# Minibinder interface review: a DtxR-type target

A phenylalanine on a target helix, with a histidine and a tyrosine one turn along, marked the site on this HTH dtxR-type domain-containing protein from Bacillota. All structures and outcomes here were computed with a structural model and remain unverified predictions.

Target sequence: MRTRESEEMYLETILLLKKKKGNVRSVDVVEELGYAKSSVSRAVNLLIQKGYVNMDRNGDLTLTASGEEKASSVFERHYYITRALIKIGADAALAEANACRIEHVVSDDMFELIKKFAACD

Starting minibinder, 79 residues: MQAWLDKLVIEVYREAFVAESEEEIREIKRRAEERIERFAREQGLSPEQERRLKEEFRAAFPMILRFAERQRRLRRENQ

Co-folded model of the target and the binder:
Amino acid sequence: MRTRESEEMYLETILLLKKKKGNVRSVDVVEELGYAKSSVSRAVNLLIQKGYVNMDRNGDLTLTASGEEKASSVFERHYYITRALIKIGADAALAEANACRIEHVVSDDMFELIKKFAACD
Amino acid sequence: MQAWLDKLVIEVYREAFVAESEEEIREIKRRAEERIERFAREQGLSPEQERRLKEEFRAAFPMILRFAERQRRLRRENQ
């Protein structure tokens, strides 16, 4: 699994869990994703080191501002890639399906170009 | 006006992603339309400008639902 997709998936999962229950610990992430406890612990620690996640003394996980931006990046990517595909001629269903295929693999630099294209009227 | 609508739609993608029921989805849509109405009043938009914003939002909403469902499916597949 590529590092970008893995990080985004963990951050999205924490975001989802925070809405549902408020207090979120690594065990909640393990239960939601079904991954090994050691894998989740390592991923969470890396996200803390990168400044995307905080953990308090009780083990409660929260997203930092940059973590929330990172978690939100898939929504932004999906939106602009879908618009770009519609702009080149795809109908809505074709654009949505292929945006899902593209959004996780496109580089940040290429996405910024796609976003500029989609936003240009 | 378009930049504001872009930000609204992206936030609605986020809200729909975490929604657990059809009732939550309907409420998300309703609140988003109320935000368009408030924006229109605050910016002094004409009734036609407000209608256009609502129509663009409504046209995007089915894609938002497809996205949210696909993301939930992808998470299940990793179990």

The binder met that phenylalanine, target Phe75, with Ile10, Tyr13, Arg14 and Phe17 from helix 1 and Phe67 from helix 3. Each design was built on and compared with the best so far, the incumbent. Its replacements were carried forward only if it took that place.

## Helix 1 and the aromatic patch

The D6E/Y13I/E15K design looked like a worse binder than the incumbent in the model. Binder Glu6 kept the salt bridge to target Arg83 but moved its hydrogen bond from target Tyr79 to Tyr80. Binder Ile13 lost the tyrosine's contact with target His78, a plausible cost of removing the ring. Position 15 made no steady contact either way.

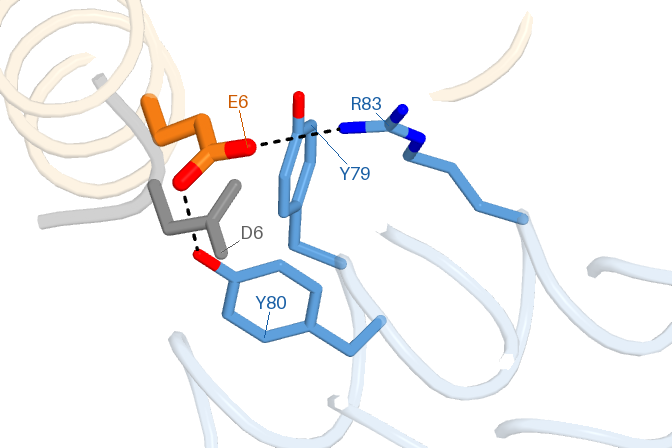
D6E beside target Tyr79, Tyr80 and Arg83, with the old side chain gray, the new one orange and target residues blue. Here and below, any dashes link polar atoms that lie close in one sampled model; the text follows the consensus of the predictions, so the two can differ.

With I10R/R14P/F67Y, binding was predicted to be comparable. In a shifted pose, binder Arg10 traded aromatic packing for salt bridges to target Glu69 and Glu76, while binder Pro14 lay against target Leu16 and Lys19. Binder Tyr67 kept the old ring's partners. The gains may have offset binder Asp6 losing target Tyr79 and Arg83.

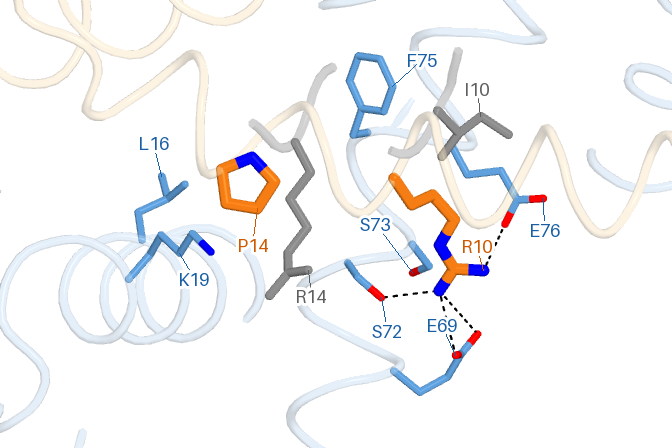
I10R and R14P with target Leu16, Lys19, Glu69, Ser72 and Glu76.

For Y13Q/R14A/N78Q, predicted affinity declined. The replacements removed side chains that had covered target Leu15, Tyr35 and the aromatic patch around Phe75. The model could not place this design reliably, so its new contacts were unknown.

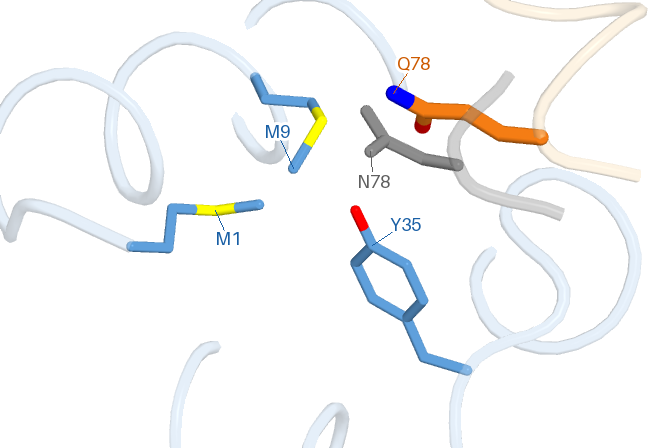
N78Q, laid onto the earlier design's pose, near target Met9 and Tyr35.

The F17L design looked like a far better binder in the model and became the incumbent. Binder Leu17 kept target Glu12 but gave up Phe75, and the pose shifted. Binder Val9 now reached target Phe75, and binder Gln2 reached target Arg83. Binder Tyr13 and Arg14 both met target Ser72. The smaller side chain may have let the helix settle differently in this background.

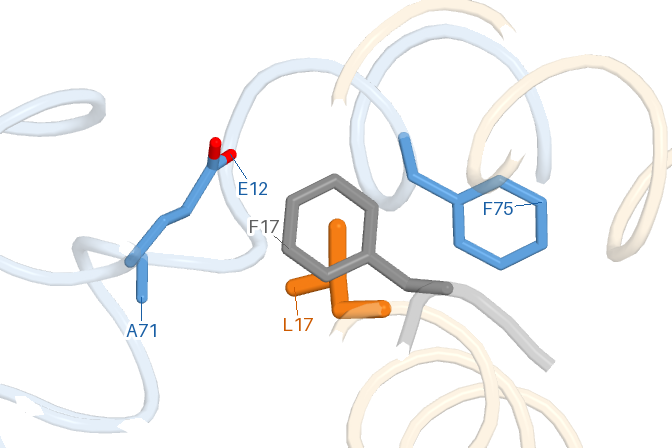
F17L with target Glu12, Ala71 and Phe75.

With V9Y/R14K, binding was expected to be far poorer. Binder Tyr9 touched target Phe75 and Tyr79 as valine had, but the pose moved. Binder Lys14 rested on target Leu15, without arginine's hydrogen bonds to target Ser72 and the Glu68 backbone. Bulk at position 9 may have displaced the helix, though neither replacement was tested alone.

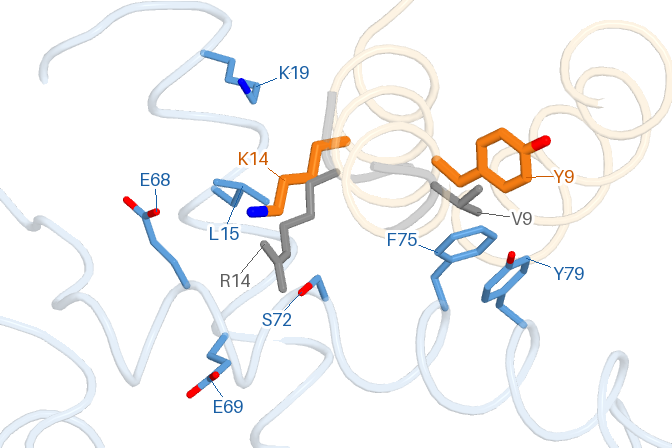
V9Y and R14K with target Leu15, Glu68, Ser72, Phe75 and Tyr79.

For R14F, predicted affinity stayed level with the incumbent. The ring lay against target Leu15 and Ser72 in place of arginine's hydrogen bonds, suggesting that those bonds were replaceable.

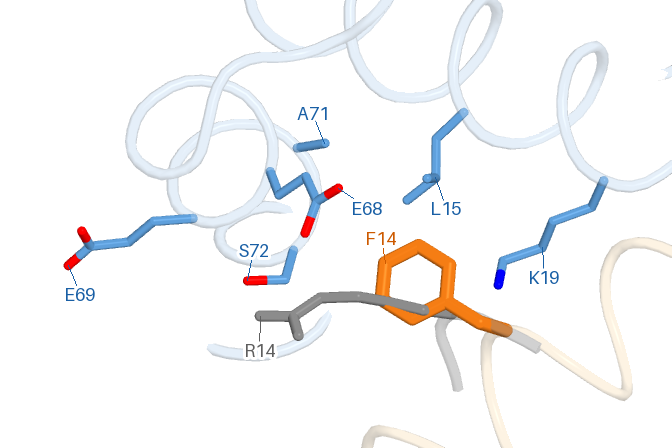
R14F with target Leu15, Glu68 and Ser72.

## Helix 3 and the loop after helix 1

The R14L/F67Y design was modelled as neither a better nor a worse binder. Binder Leu14 touched target Ala71 and Ser72 without hydrogen bonding. Binder Tyr67 stayed on target Phe75 and His78 and added a hydrogen bond to Glu103, for no net benefit.

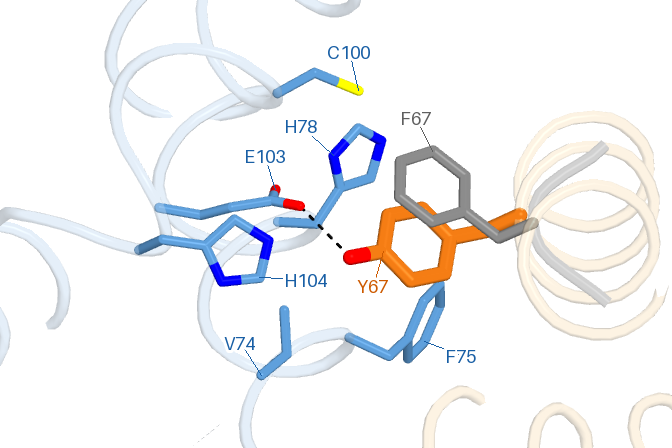
F67Y with target Phe75, His78 and Glu103.

With R14K/E24D/R66M, binding was predicted to be poorer. The shorter binder Asp24 lost the salt bridge to target Lys19, and the neutral binder Met66 lost the one to target Glu96. Binder Lys14 kept only packing against target Ser72, and binder Glu20 also let go of target Lys19. Lost charge pairing was a likely cause.

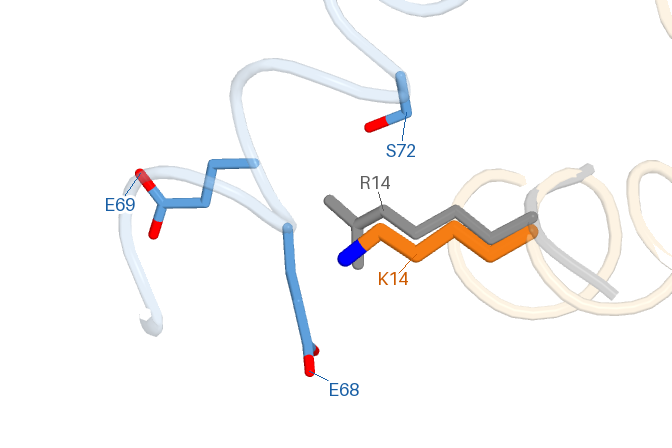
R14K with target Glu68, Glu69 and Ser72.

For E20D/A60L/F67L, computed affinity fell. Binder Asp20 still paired with target Lys19 but no longer reached Lys20. Binder Leu60 pressed against target Tyr79, which alanine had only grazed, while binder Leu67 retained target Phe75 and His78. These contacts did not clearly explain the decline.

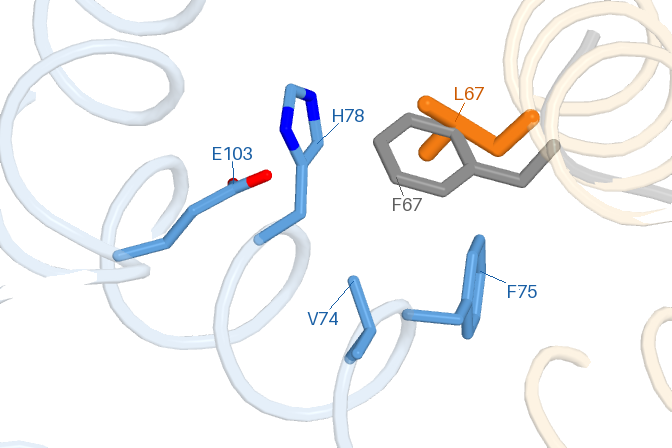
F67L with target Val74, Phe75, His78 and Glu103.

The L17R/M63H/F67L design looked like a far worse binder in the model, which found no dependable placement for it. Binder Leu17 had touched target Glu12, and binder Met63 had spanned target Phe75, His78 and Tyr79. Making both positions polar may have undermined that packing.

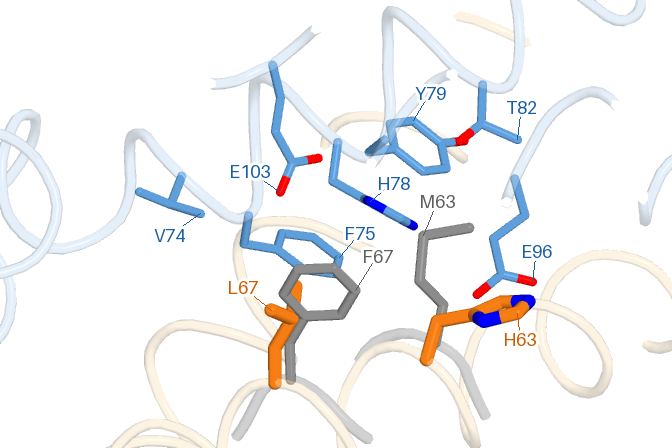
M63H and F67L with target Phe75, His78, Tyr79 and Glu96.

With E20T/F67L, binding was expected to be comparable. Binder Thr20 lost the salt bridge to target Lys19, binder Leu67 kept the ring's partners, and binder Arg70 gained a salt bridge to target Glu103. Since leucine was tolerated here, E20D or A60L seemed the likelier source of the decline with E20D/A60L/F67L.

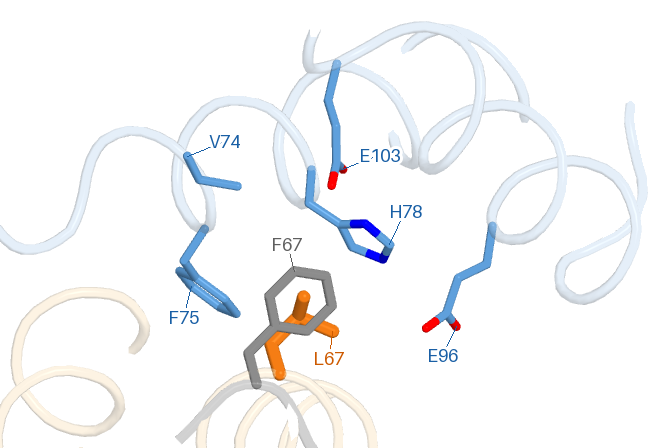
F67L with target Phe75, His78, Glu96 and Glu103.

For V18P/F67H, predicted affinity dropped. Binder Pro18 lost valine's contact with target Leu15 and its backbone hydrogen bond to target Lys19, and proline may also have distorted the helix end. Binder His67 remained on target Phe75 and His78 and added Val74.

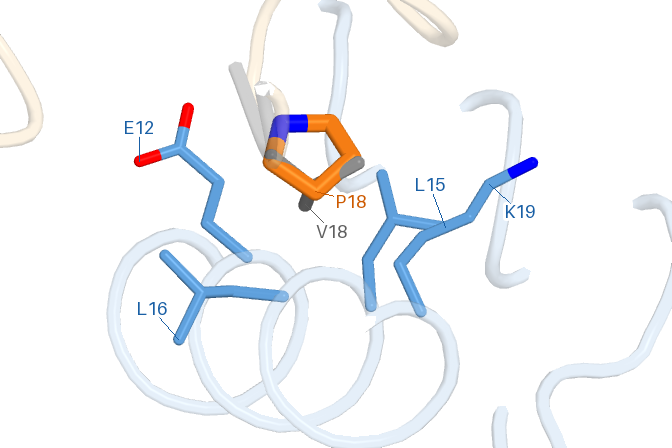
V18P with target Leu15, Leu16 and Lys19.

The E20M/F67Q/R75I design was modelled as a better binder and became the incumbent. Binder Met20 lay along target Lys19 and Lys20, and binder Ile75 against target Met9 and Glu12, each exchanging a salt bridge for nonpolar contact. Binder Gln67 hydrogen bonded to target His78 and Glu96. The carbon stems of lysine and glutamate offer packing surface, which may explain part of the shared gain.

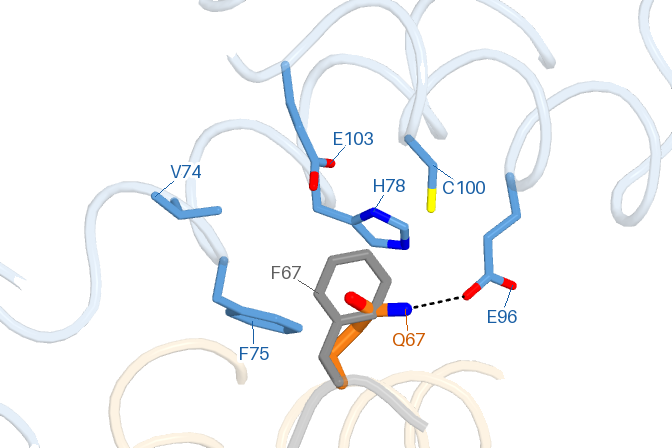
F67Q with target Phe75, His78 and Glu96.

## Between target Glu12 and the aromatic patch

With R14G/L17Y, binding was predicted to be poorer. Binder Tyr17 added target Leu16 to its Glu12 contact, but binder Gly14 scarcely reached target Ser72, which arginine had hydrogen bonded. Glycine's missing side chain and low helix propensity may have outweighed the added packing.

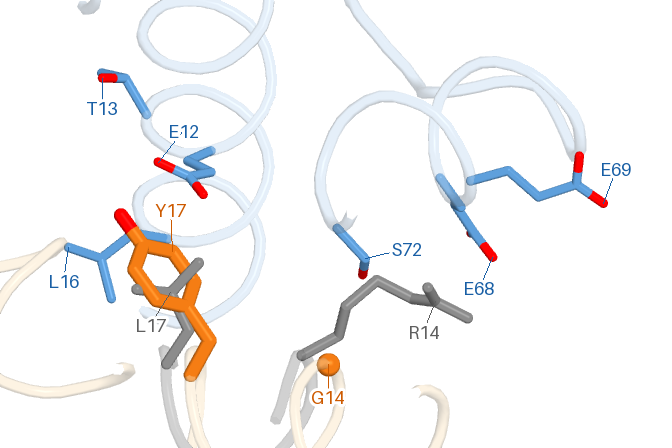
R14G and L17Y with target Glu12, Leu16, Glu68 and Ser72.

For L17F/Q67F, predicted affinity improved, and both restored phenylalanines were carried forward. Binder Phe17 covered target Leu16 as well as Glu12, without its original contact with target Phe75. Binder Phe67 exchanged glutamine's hydrogen bonds for broader packing across target Val74, Phe75, His78 and Glu103. Given the earlier gain from F17L, either position 17's preference depended on its surroundings or Phe67 compensated for it.

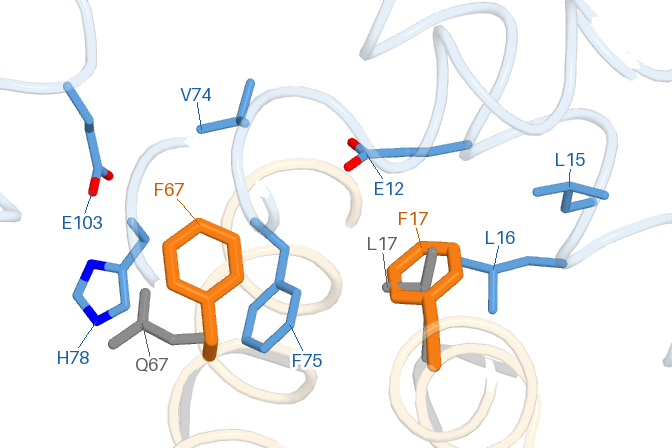
L17F and Q67F with target Glu12, Leu16, Val74, Phe75 and His78.

The Q2R/R14K/Q71R design looked neither better nor worse in predicted binding. Binder Arg71 turned a hydrogen bond with target Glu12 into a salt bridge, but binder Arg2 put like charge beside target Arg83. Binder Lys14 lost the hydrogen bond to target Ser72. These effects may have cancelled.

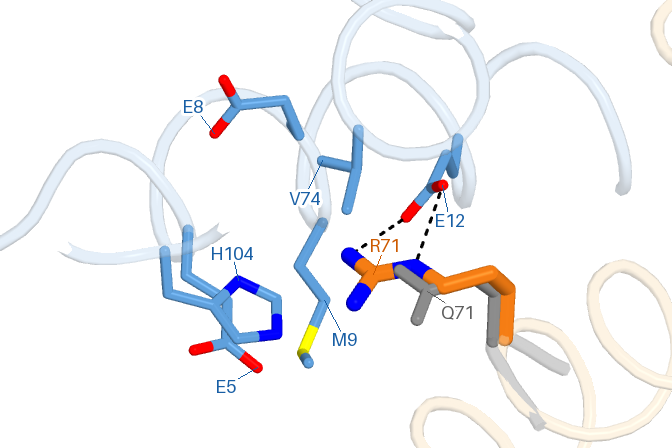
Q71R with target Glu8, Met9 and Glu12.

With M63W/F67R/N78D, binding was expected to be poorer. Binder Trp63 hydrogen bonded to target Glu96 but lost Thr82, and binder Arg67 paired with target Glu96 and Glu103 but lost Val74. Binder Asp78 gave up target Met9 and the hydrogen bond to target Tyr35. The new polar contacts apparently did not repay those losses.

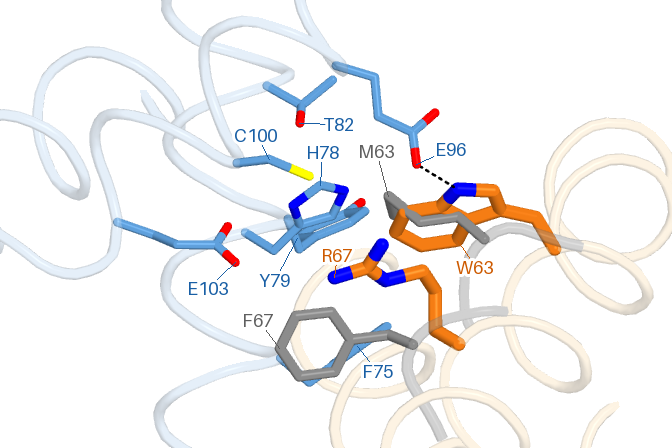
M63W and F67R with target Phe75, His78, Thr82, Glu96 and Glu103.

For I75F, computed affinity fell far below the incumbent's. Binder Ile75 had rested on target Glu12, whereas the ring reached target Thr13, Leu16, Glu32 and Leu33. The contacts alone did not explain so large a loss, though the bulkier side chain may have fitted poorly.

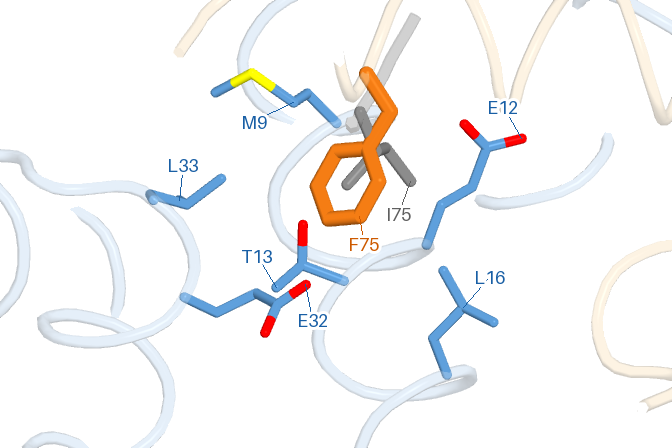
I75F with target Glu12, Thr13, Leu16, Glu32 and Leu33.

The I10V/F17W/L74E design was modelled as a worse binder. Binder Val10 no longer reached target Phe75, and binder Glu74 lost a faint contact with target Met9. Binder Trp17 added target Leu15 and a hydrogen bond to the target Glu12 backbone, while binder Ile75 slid from target Glu12 to Met9. Thinner packing at position 10 or crowding at 17 could have been responsible.

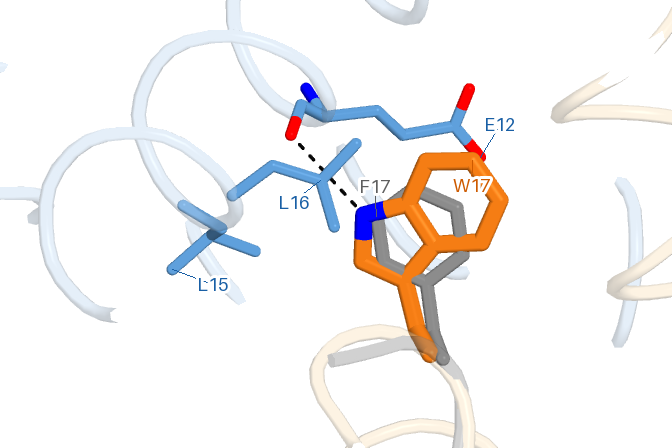
F17W with target Glu12, Leu15 and Leu16.

## The whole interface

The best design overall was the incumbent left by L17F/Q67F. It had a confidently modelled interface and was predicted to bind far better than the start. Its only net replacements were E20M/R75I, whose contributions were never separated.

Final sequence: MQAWLDKLVIEVYREAFVAMSEEEIREIKRRAEERIERFAREQGLSPEQERRLKEEFRAAFPMILRFAERQRRLIRENQ

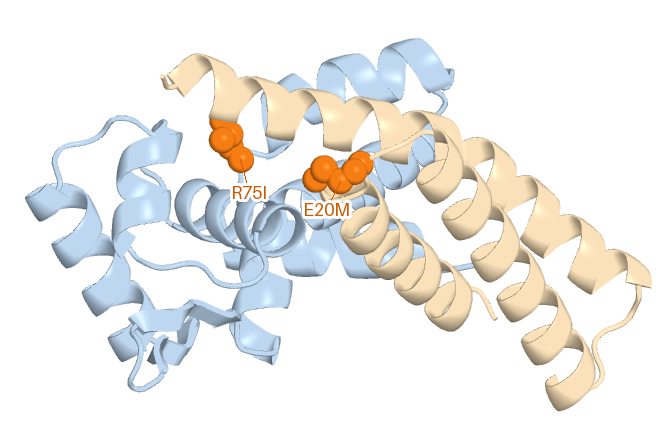
The final complex, with the target pale blue, the binder pale orange and the E20M and R75I side chains as orange spheres.

The predictions favored nonpolar and aromatic cover over target Phe75, His78 and Tyr79, supplied by binder Val9, Ile10, Tyr13, Met63, Ile64 and Phe67. Around this core, binder Asp6, Glu24, Arg66 and Arg70 paired with target Arg83, Lys19, Glu96 and Glu103, respectively. Along the target helix from Glu12 to Lys20, they favored hydrophobic binder side chains: phenylalanine or leucine at 17 depending on context, valine at 18, methionine at 20 and isoleucine at 75. Binder position 14 accepted varied side chains, and 67 tolerated several alternatives in combination.

The clearest thing to avoid was phenylalanine at binder position 75. Less directly, because the replacements came in groups, the predictions argued against a large ring at binder position 9, loss of the ring at 13, glycine at 14, proline at 18, polar residues at both 17 and 63, and removing the salt bridges at 24 and 66 together.